Student: What is the target, and where does the binder sit?

Tutor: It is a PAS domain-containing protein from Alphaproteobacteria. The site spans helices, strands and loops, mixing hydrophobic side chains with many charged ones. A 65-residue minibinder meets it with its second and third helices.

Student: Here is the target sequence: MTTAPYALPAKLETDIERARAYWHGLIRGQASDMPYWDDVKLSSLPDLADRLMLIEVFDKPERFRFDIVGKEIAGKYGKDFTGSFADEIEPHAPLDFFRAQASATVEGRAPTYQHHGHVARLLLPMWGDGRISMLLGAFVWL

And the starting binder: NLKAAIAAALASGRSSSSLRKDYRAFLIEFFKNREKFSKKETKEIEKLFEEFKKKYRKQLKKEKQ

In silico complex, binder last:
């Protein structure tokens, strides 16, 4: 049986848990297991904004574009990569293994978590136009 | 001016795809400049975003008929 390599640990970092709880609280009714991306209000997480990302999900083929990149994330990467696709930029910290985690988040239709080096990263899937079309990313420095 | 741009897009007849693209662009601009807006301006812009989302959802439903 396949192990879930991106499973959430029993205890999340405080700011990661805040992002997850916000995301979970946006879920509409009993029929949905994910919120719609257009319900996200970034002003609801103002002190986390610099460590958040909003990623657009494309299909056929699967691609990920960074629509919003928090200042701390851009700083750790070494430049502002807003507007870039993940397959067009170097996958170095804090984006190590980002595409694999993002793909797993889409395929599993559920939050994923990865701790690699000095970064913990949560990816949260969201509905749009009848599919997963956006991810909310939350980063914590360790 | 971001408020003016949102209001202009609200007044136009647009496909759902075009409205979605505009909304994402406006959201990105709002986020990048969030520290430049007063509390009052932030509230006004968020109201316009809610109106924009309603228009997008309405247009999307029309196209699925």
């Amino acid at each position: 049986m396949t192990t879930a390599p991106y499973a959430l640990p029993a205890k999340l970092e405080t700011d990661i848990e805040r992002a997850r709880a916000y995301w979970h609280g946006l879920i509409r009714g009993q029929a949905s297991d994910m919120p719609y991306w257009d319900d996200v209000k970034l002003s609801s997480l103002p002190d986390l904004a610099d460590r958040l990302m909003l990623i657009e999900v494309f299909d056929k083929p699967e691609r990920f574009r960074f629509d919003i990149v928090g200042k701390e994330i851009a700083g750790k990467y070494g430049k502002d990569f807003t507007g870039s696709f993940a397959d067009e930029i170097e996958p170095h910290a804090p984006l190590d293994f980002f595409r694999a985690q993002a793909s797993a988040t889409v395929e599993g239709r559920a939050p994923t978590y990865q701790h690699h080096g000095h970064v913990a990263r949560l990816l949260l899937p969201m509905w749009g136009d009848g599919r997963i079309s956006m991810l909310l990313g939350a980063f914590v420095w360790l | 001016n971001l408020k003016a741009a949102i209001a202009a897009a609200l007044a136009s007849g647009r496909s759902s795809s075009s409205l979605r693209k505009d909304y994402r662009a406006f959201l990105i601009e709002f986020f990048k400049n969030r520290e430049k807006f007063s509390k009052k301006e932030t509230k006004e812009i968020e109201k316009l975003f809610e109106e924009f989302k309603k228009k997008y959802r309405k247009q999307l439903k029309k196209e699925k008929q």

How are the mutants judged?

Tutor: Each is compared with the best design so far. All structures and binding changes come from computation on predicted interfaces, not from measurement.

Student: The binder's Arg20, in helix 2, rests against target Trp37 and forms a salt bridge with target Asp129. True or false: Arg20Glu is predicted to bind less tightly than the starting design.

Tutor: True, it is predicted to bind less tightly, so Arg20 stays. The mutant has no reliable placement, but an acid facing Asp129 would probably turn attraction into repulsion.

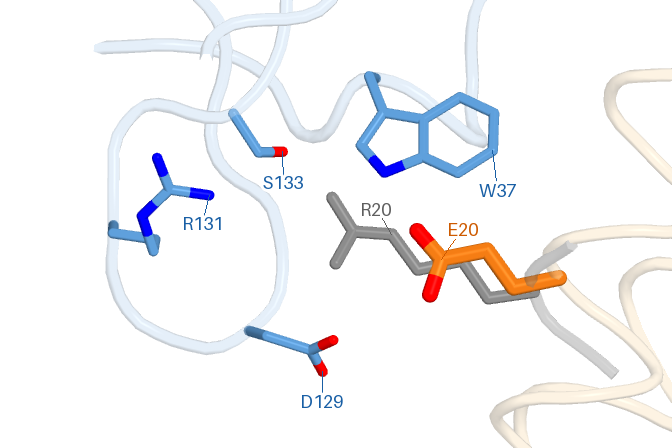
Arg20Glu, with the old side chain gray, the new one orange, and target Trp37, Asp129, Arg131 and Ser133 blue. In every panel, a dashed line is a polar contact in that particular model; a bond that most other predictions lack is treated as absent in the text.

Student: In helix 3, binder Arg57 pairs with target Asp38 and Asp39, close to the target's like-charged Arg28. Is Arg57Lys an improvement?

Tutor: No, predicted binding is on par, and arginine is retained. Lysine only grazes Asp38, which suggests that a positive charge nearby may serve without those particular salt bridges.

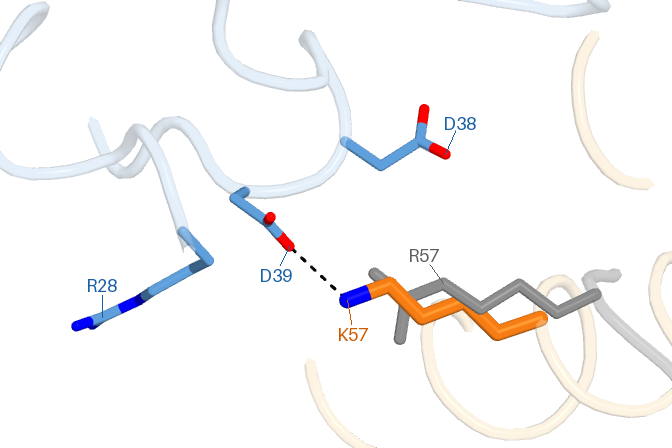
Arg57Lys beside target Arg28, Asp38 and Asp39.

Student: Binder Leu27, in helix 2, just brushes target Leu54 and Ile68. Is binding gained or reduced with Leu27Arg?

Tutor: Gained, by prediction, making this the best design so far. Arg27 lies against target Trp37 and hydrogen-bonds to the backbone of target Val40. Binder Arg20 also gains a salt bridge to target Glu56, while binder Arg24 shifts from target Met134 toward Asp67 and the like-charged Arg65. Arginine's reach and polar tip probably use a space that leucine leaves underfilled.

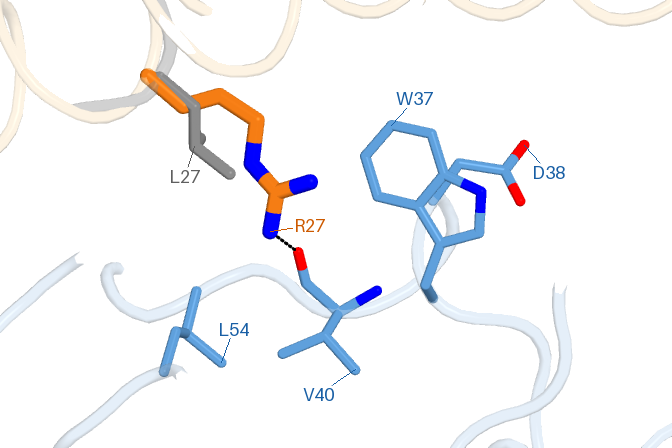
Leu27Arg among target Trp37, Asp38, Val40 and Leu54.

Student: Binder Lys53, in helix 3, touches target Asp38 and bridges to Asp39, with Arg28 nearby. Lys53Glu: keep or toss?

Tutor: Toss; predicted binding worsens sharply. No dependable bound structure emerges. The likely trouble is a negative charge beside the target's aspartates, which any attraction to Arg28 apparently cannot offset.

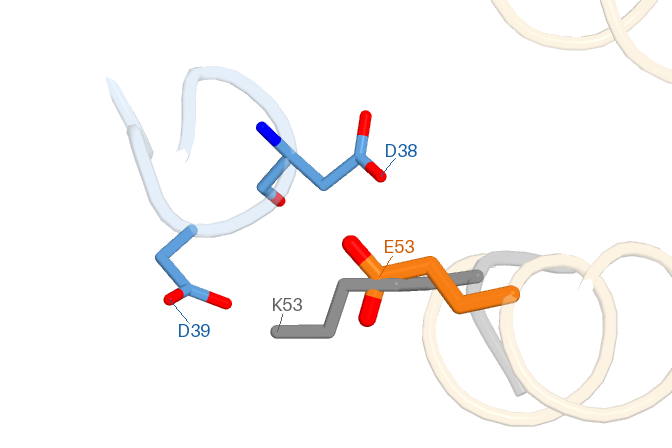
Lys53Glu next to target Asp38 and Asp39.

Student: Binder Arg34, in helix 2, forms a salt bridge with target Asp50. I only have budget for mutants that improve binding. Does Arg34Lys qualify?

Tutor: It doesn't; computed binding falls a long way, and the binder's position becomes uncertain. The charge is unchanged, so this spot may need arginine's longer reach or its broad guanidinium group, which can engage both oxygens of a carboxylate.

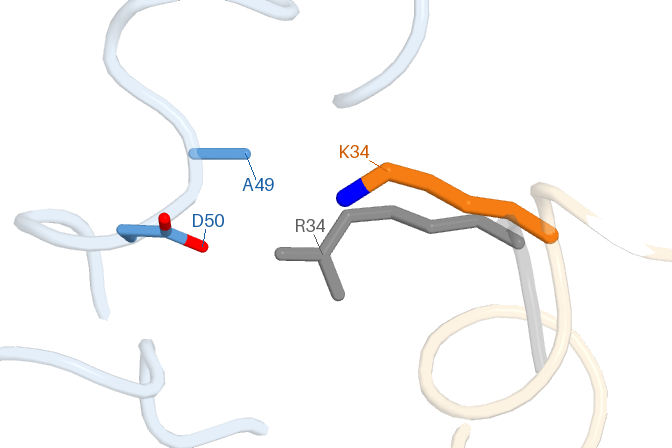
Arg34Lys near target Ala49 and Asp50.

Student: Binder Arg57 still pairs with target Asp38 and Asp39. In which direction does Arg57Gln push binding?

Tutor: Downward in the prediction, with no trustworthy arrangement to inspect. Since lysine is tolerated and neutral glutamine is not, the positive charge seems to be what matters near this acidic patch.

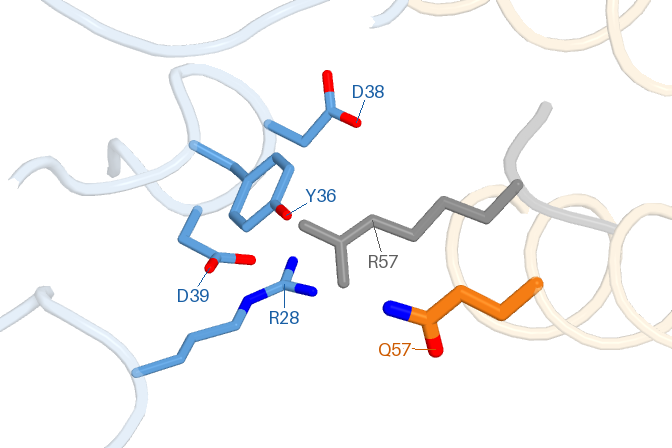
Arg57Gln with target Arg28, Tyr36, Asp38 and Asp39.

Student: With Leu27Arg in place, binder Arg20 touches target Trp37, bridges to Glu56 and Asp129, and hydrogen-bonds to Ser133. True or false: in this background, Arg20Glu binds less tightly than the best design so far.

Tutor: True, modelled binding is weaker. Again the complex cannot be placed with confidence. Glutamate would face both of those target acids, and Arg27 does not appear to compensate.

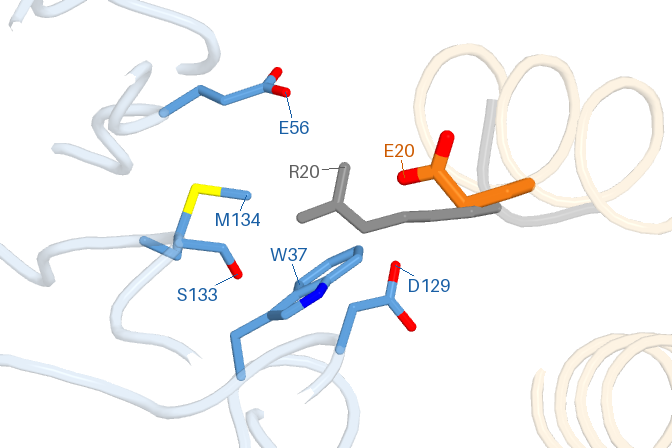
Arg20Glu amid target Trp37, Glu56, Asp129, Ser133 and Met134.

Student: Binder Tyr23, in helix 2, leans on target Trp37 and Asp38. Is Tyr23Phe an improvement?

Tutor: Yes, a large predicted improvement, and it is carried forward. Phe23 touches the same residues. Elsewhere, binder Arg20 settles against target Asp129, while binder Arg24 loses its packing with target Asp67 and binder Glu50 its bridge to target Lys41. These contacts don't explain so large a gain. Perhaps tyrosine's hydroxyl gives up water without finding a hydrogen-bond partner.

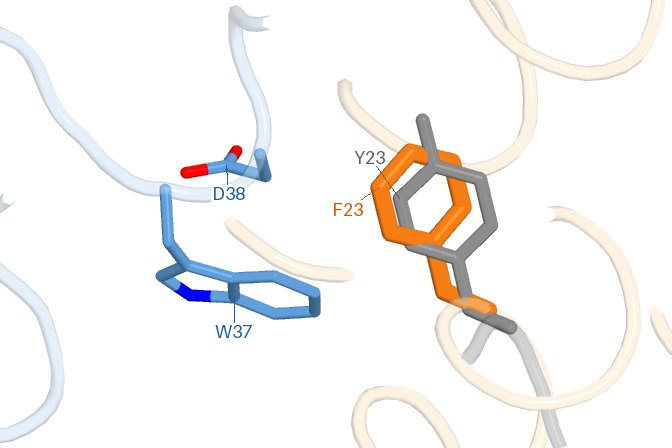
Tyr23Phe against target Trp37 and Asp38.

Student: Binder Ile28, in helix 2, covers Asp67 and Ile68 on a target strand. Is binding gained or reduced with Ile28Glu?

Tutor: Greatly reduced, according to the prediction. Glu28 still touches both, but brings a negative charge close to Asp67, and binder Arg57 loses contact with target Tyr36. Repulsion and a poorer hydrophobic match for Ile68 are the likely costs.

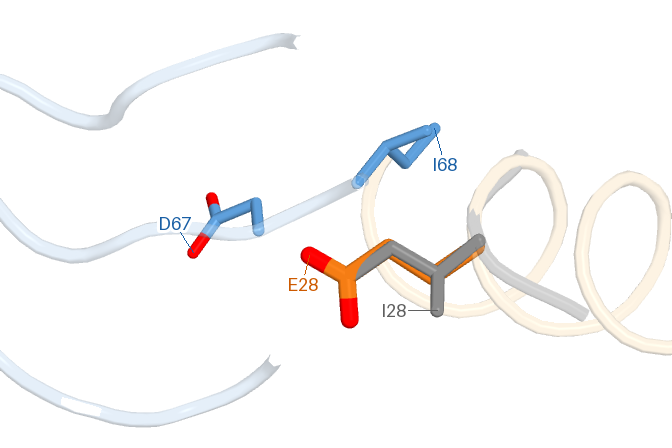
Ile28Glu over target Asp67 and Ile68.

Student: Further along helix 2, binder Phe31 nestles among target Leu42, Ala49 and Ile68. Phe31Val: keep or toss?

Tutor: Toss; expected binding is far worse, and the bound arrangement is unresolved. Valine is hydrophobic too, but probably too short to fill this patch, and its branching near the backbone suits a helix less well.

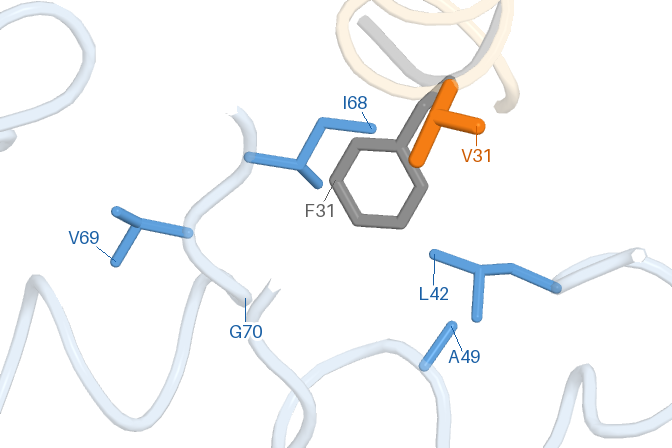
Phe31Val among target Leu42, Ala49, Ile68, Val69 and Gly70.

Student: Binder Phe23 lies against target Trp37 and Asp38. If I can only afford improvements, does Phe23Gly qualify?

Tutor: It doesn't; predicted binding drops steeply. Glycine makes no lasting target contact. Binder Arg20 loses target Trp37, and binder Arg27 trades its hydrogen bonds to the Trp37 and Val40 backbone for the backbone of Asp38. Binder Arg24 picks up contact with target Trp37 and Glu56, apparently not enough. The ring probably helps organize its neighbors, and glycine may also loosen the helix.

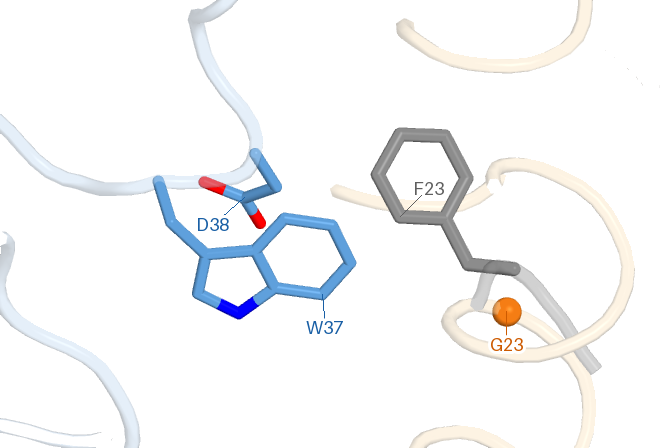
Phe23Gly beside target Trp37 and Asp38.

Student: Binder Glu46, in helix 3, hydrogen-bonds to target Ser43. In which direction does Glu46Gln push binding?

Tutor: Far downward, as computed. Yet Gln46 keeps that hydrogen bond, and binder Glu50 regains its bridge to target Lys41, though binder Arg20 fits less closely against target Asp129. The contacts leave the drop unexplained. Negative charge may matter here, perhaps because target Lys41 is nearby.

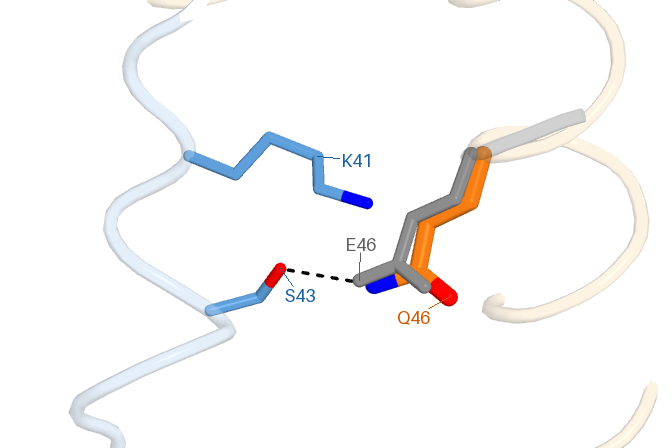
Glu46Gln near target Lys41 and Ser43.

Student: Binder Arg57 now touches target Tyr36 as well as pairing with Asp38 and Asp39. True or false: Arg57Phe binds less tightly than the best design so far.

Tutor: True, it is predicted to bind far less tightly. Its contacts cannot be read reliably. Like glutamine, phenylalanine removes the charge, and it would also put a bulky nonpolar ring beside acids that prefer water or a cation.

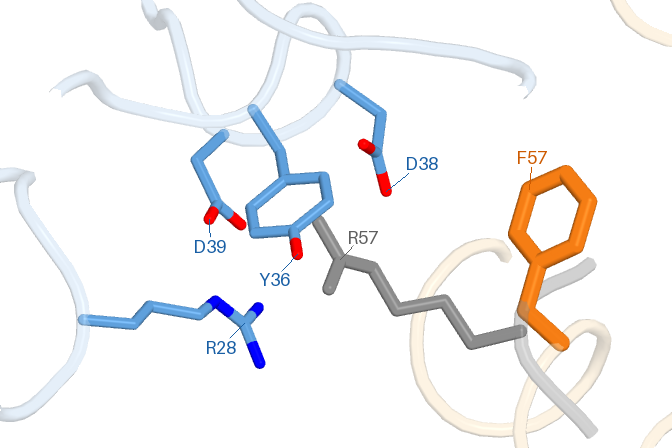
Arg57Phe laid onto the earlier design's pose, with target Arg28, Tyr36, Asp38 and Asp39.

Student: Back to binder Glu46 and its hydrogen bond to target Ser43. Is Glu46Asp an improvement?

Tutor: Yes, a predicted improvement, and it becomes the best design so far. Asp46 holds on to Ser43, and binder Glu50 both touches and bridges to target Lys41. Binder Arg20 eases away from target Asp129, and binder Glu35 nears the like-charged target Asp50. The glutamine mutant also restores the Lys41 bridge, so that alone is unlikely to be the cause. Keeping the charge on a shorter, less flexible side chain fits both results.

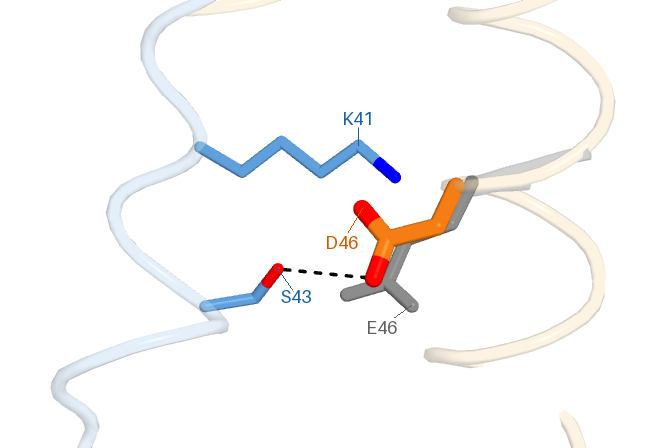
Glu46Asp near target Lys41 and Ser43.

Student: Binder Phe52, in helix 3, has no consistent contact with the target. Is binding gained or reduced with Phe52Leu?

Tutor: Gained, in the prediction, so this substitution is kept too. Leu52 has no persistent target contact either, and the interface offers no explanation. It might subtly change how the binder's helices fit together.

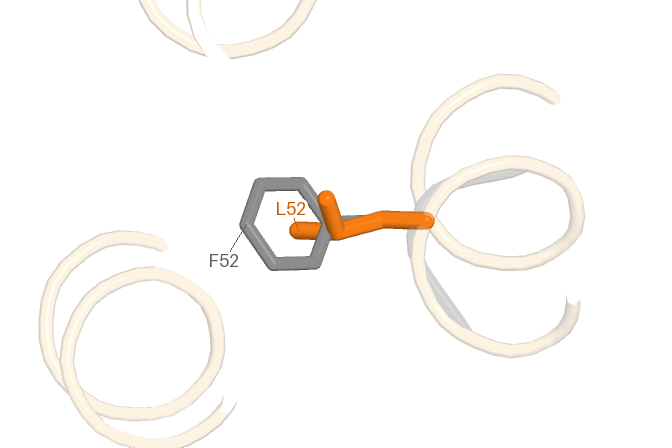
Phe52Leu, with no target residue close enough to be drawn.

Student: Binder Glu35, in helix 2, bridges to target Lys71 but sits near target Asp50. Glu35Asp: keep or toss?

Tutor: Either; predicted binding is about the same, and Glu35 stays. Asp35 preserves the bridge and avoids Asp50, suggesting that this nearby like charge costs little.

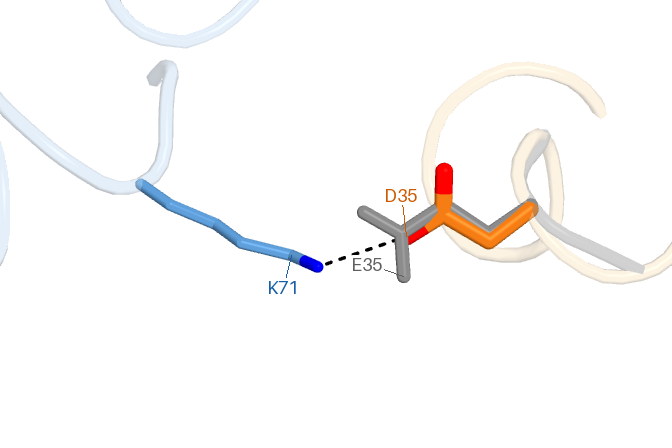
Glu35Asp facing target Lys71.

Student: Binder Arg27 now hydrogen-bonds to the backbone of target Trp37 and Val40, while lying against Trp37, Leu54 and Met134. On my improvements-only budget, does Arg27Gln qualify?

Tutor: It doesn't; modelled binding goes down. Glutamine only skims target Trp37, Val40 and Ile68. It can donate hydrogen bonds, but seems too short to make the ones arginine does.

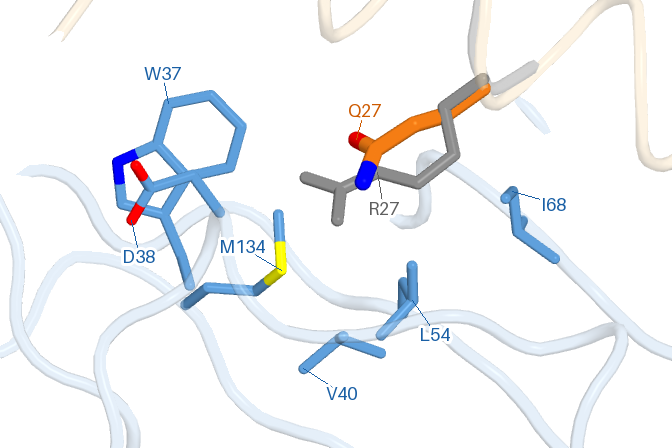
Arg27Gln among target Trp37, Asp38, Val40, Leu54, Ile68 and Met134.

Student: Starting from that same Arg27, with its backbone hydrogen bonds and hydrophobic neighbors, in which direction does Arg27Trp push binding?

Tutor: Strongly downward, by prediction. Tryptophan contacts target Trp37, Val40, Leu42 and Leu54, but lacks those hydrogen bonds. Helix 3 contacts change too: binder Lys53 and Tyr56 gain hydrogen bonds to target Asp38, while Tyr56 loses target Trp37 and binder Glu50 loses its bridge to target Lys41. Together with leucine and glutamine, this suggests that bulk cannot replace a long, flexible hydrogen-bond donor.

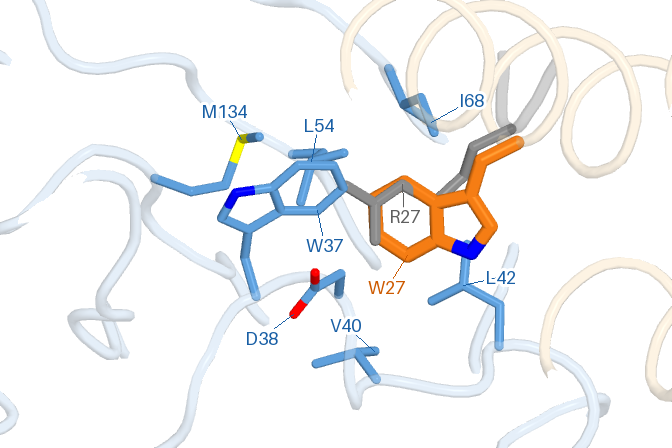
Arg27Trp among target Trp37, Asp38, Val40, Leu42, Leu54, Ile68 and Met134.

Student: Which design comes out best overall?

Tutor: Tyr23Phe/Leu27Arg/Glu46Asp/Phe52Leu. It is predicted to bind far better than the start, with a confidently modelled interface.

Its sequence is: NLKAAIAAALASGRSSSSLRKDFRAFRIEFFKNREKFSKKETKEIDKLFEELKKKYRKQLKKEKQ

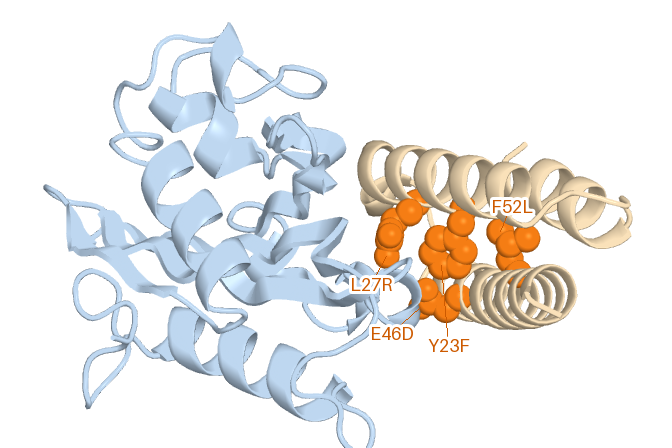
The whole final complex, with the target pale blue, the binder pale orange and the side chains that differ from the start as orange spheres.

Student: So what does this target want from a binder?

Tutor: On binder helix 2, the predictions favor hydrophobic side chains at the center: Phe23 against target Trp37, Ile28 over target Ile68, and Phe31 in the patch around target Leu42 and Ala49. Among them belongs Arg27, reaching to the target's backbone.

Around that center, they favor complementary charges. Binder Arg20 faces target Asp129, and binder Arg34 faces target Asp50, where lysine is a poor replacement. Binder Lys53 and either arginine or lysine at 57 suit target Asp38 and Asp39. Aspartate is preferred at binder position 46, by target Ser43, while either acid serves at 35, by target Lys71. Away from the interface, leucine is favored over phenylalanine at 52 for unclear reasons.

The predictions argue against acids at binder positions 20, 28 and 53, removing the charge at 46 or 57, replacing the rings at 23 or 31 with small residues, restoring the hydroxyl at 23, and exchanging Arg27 for something shorter or bulkier.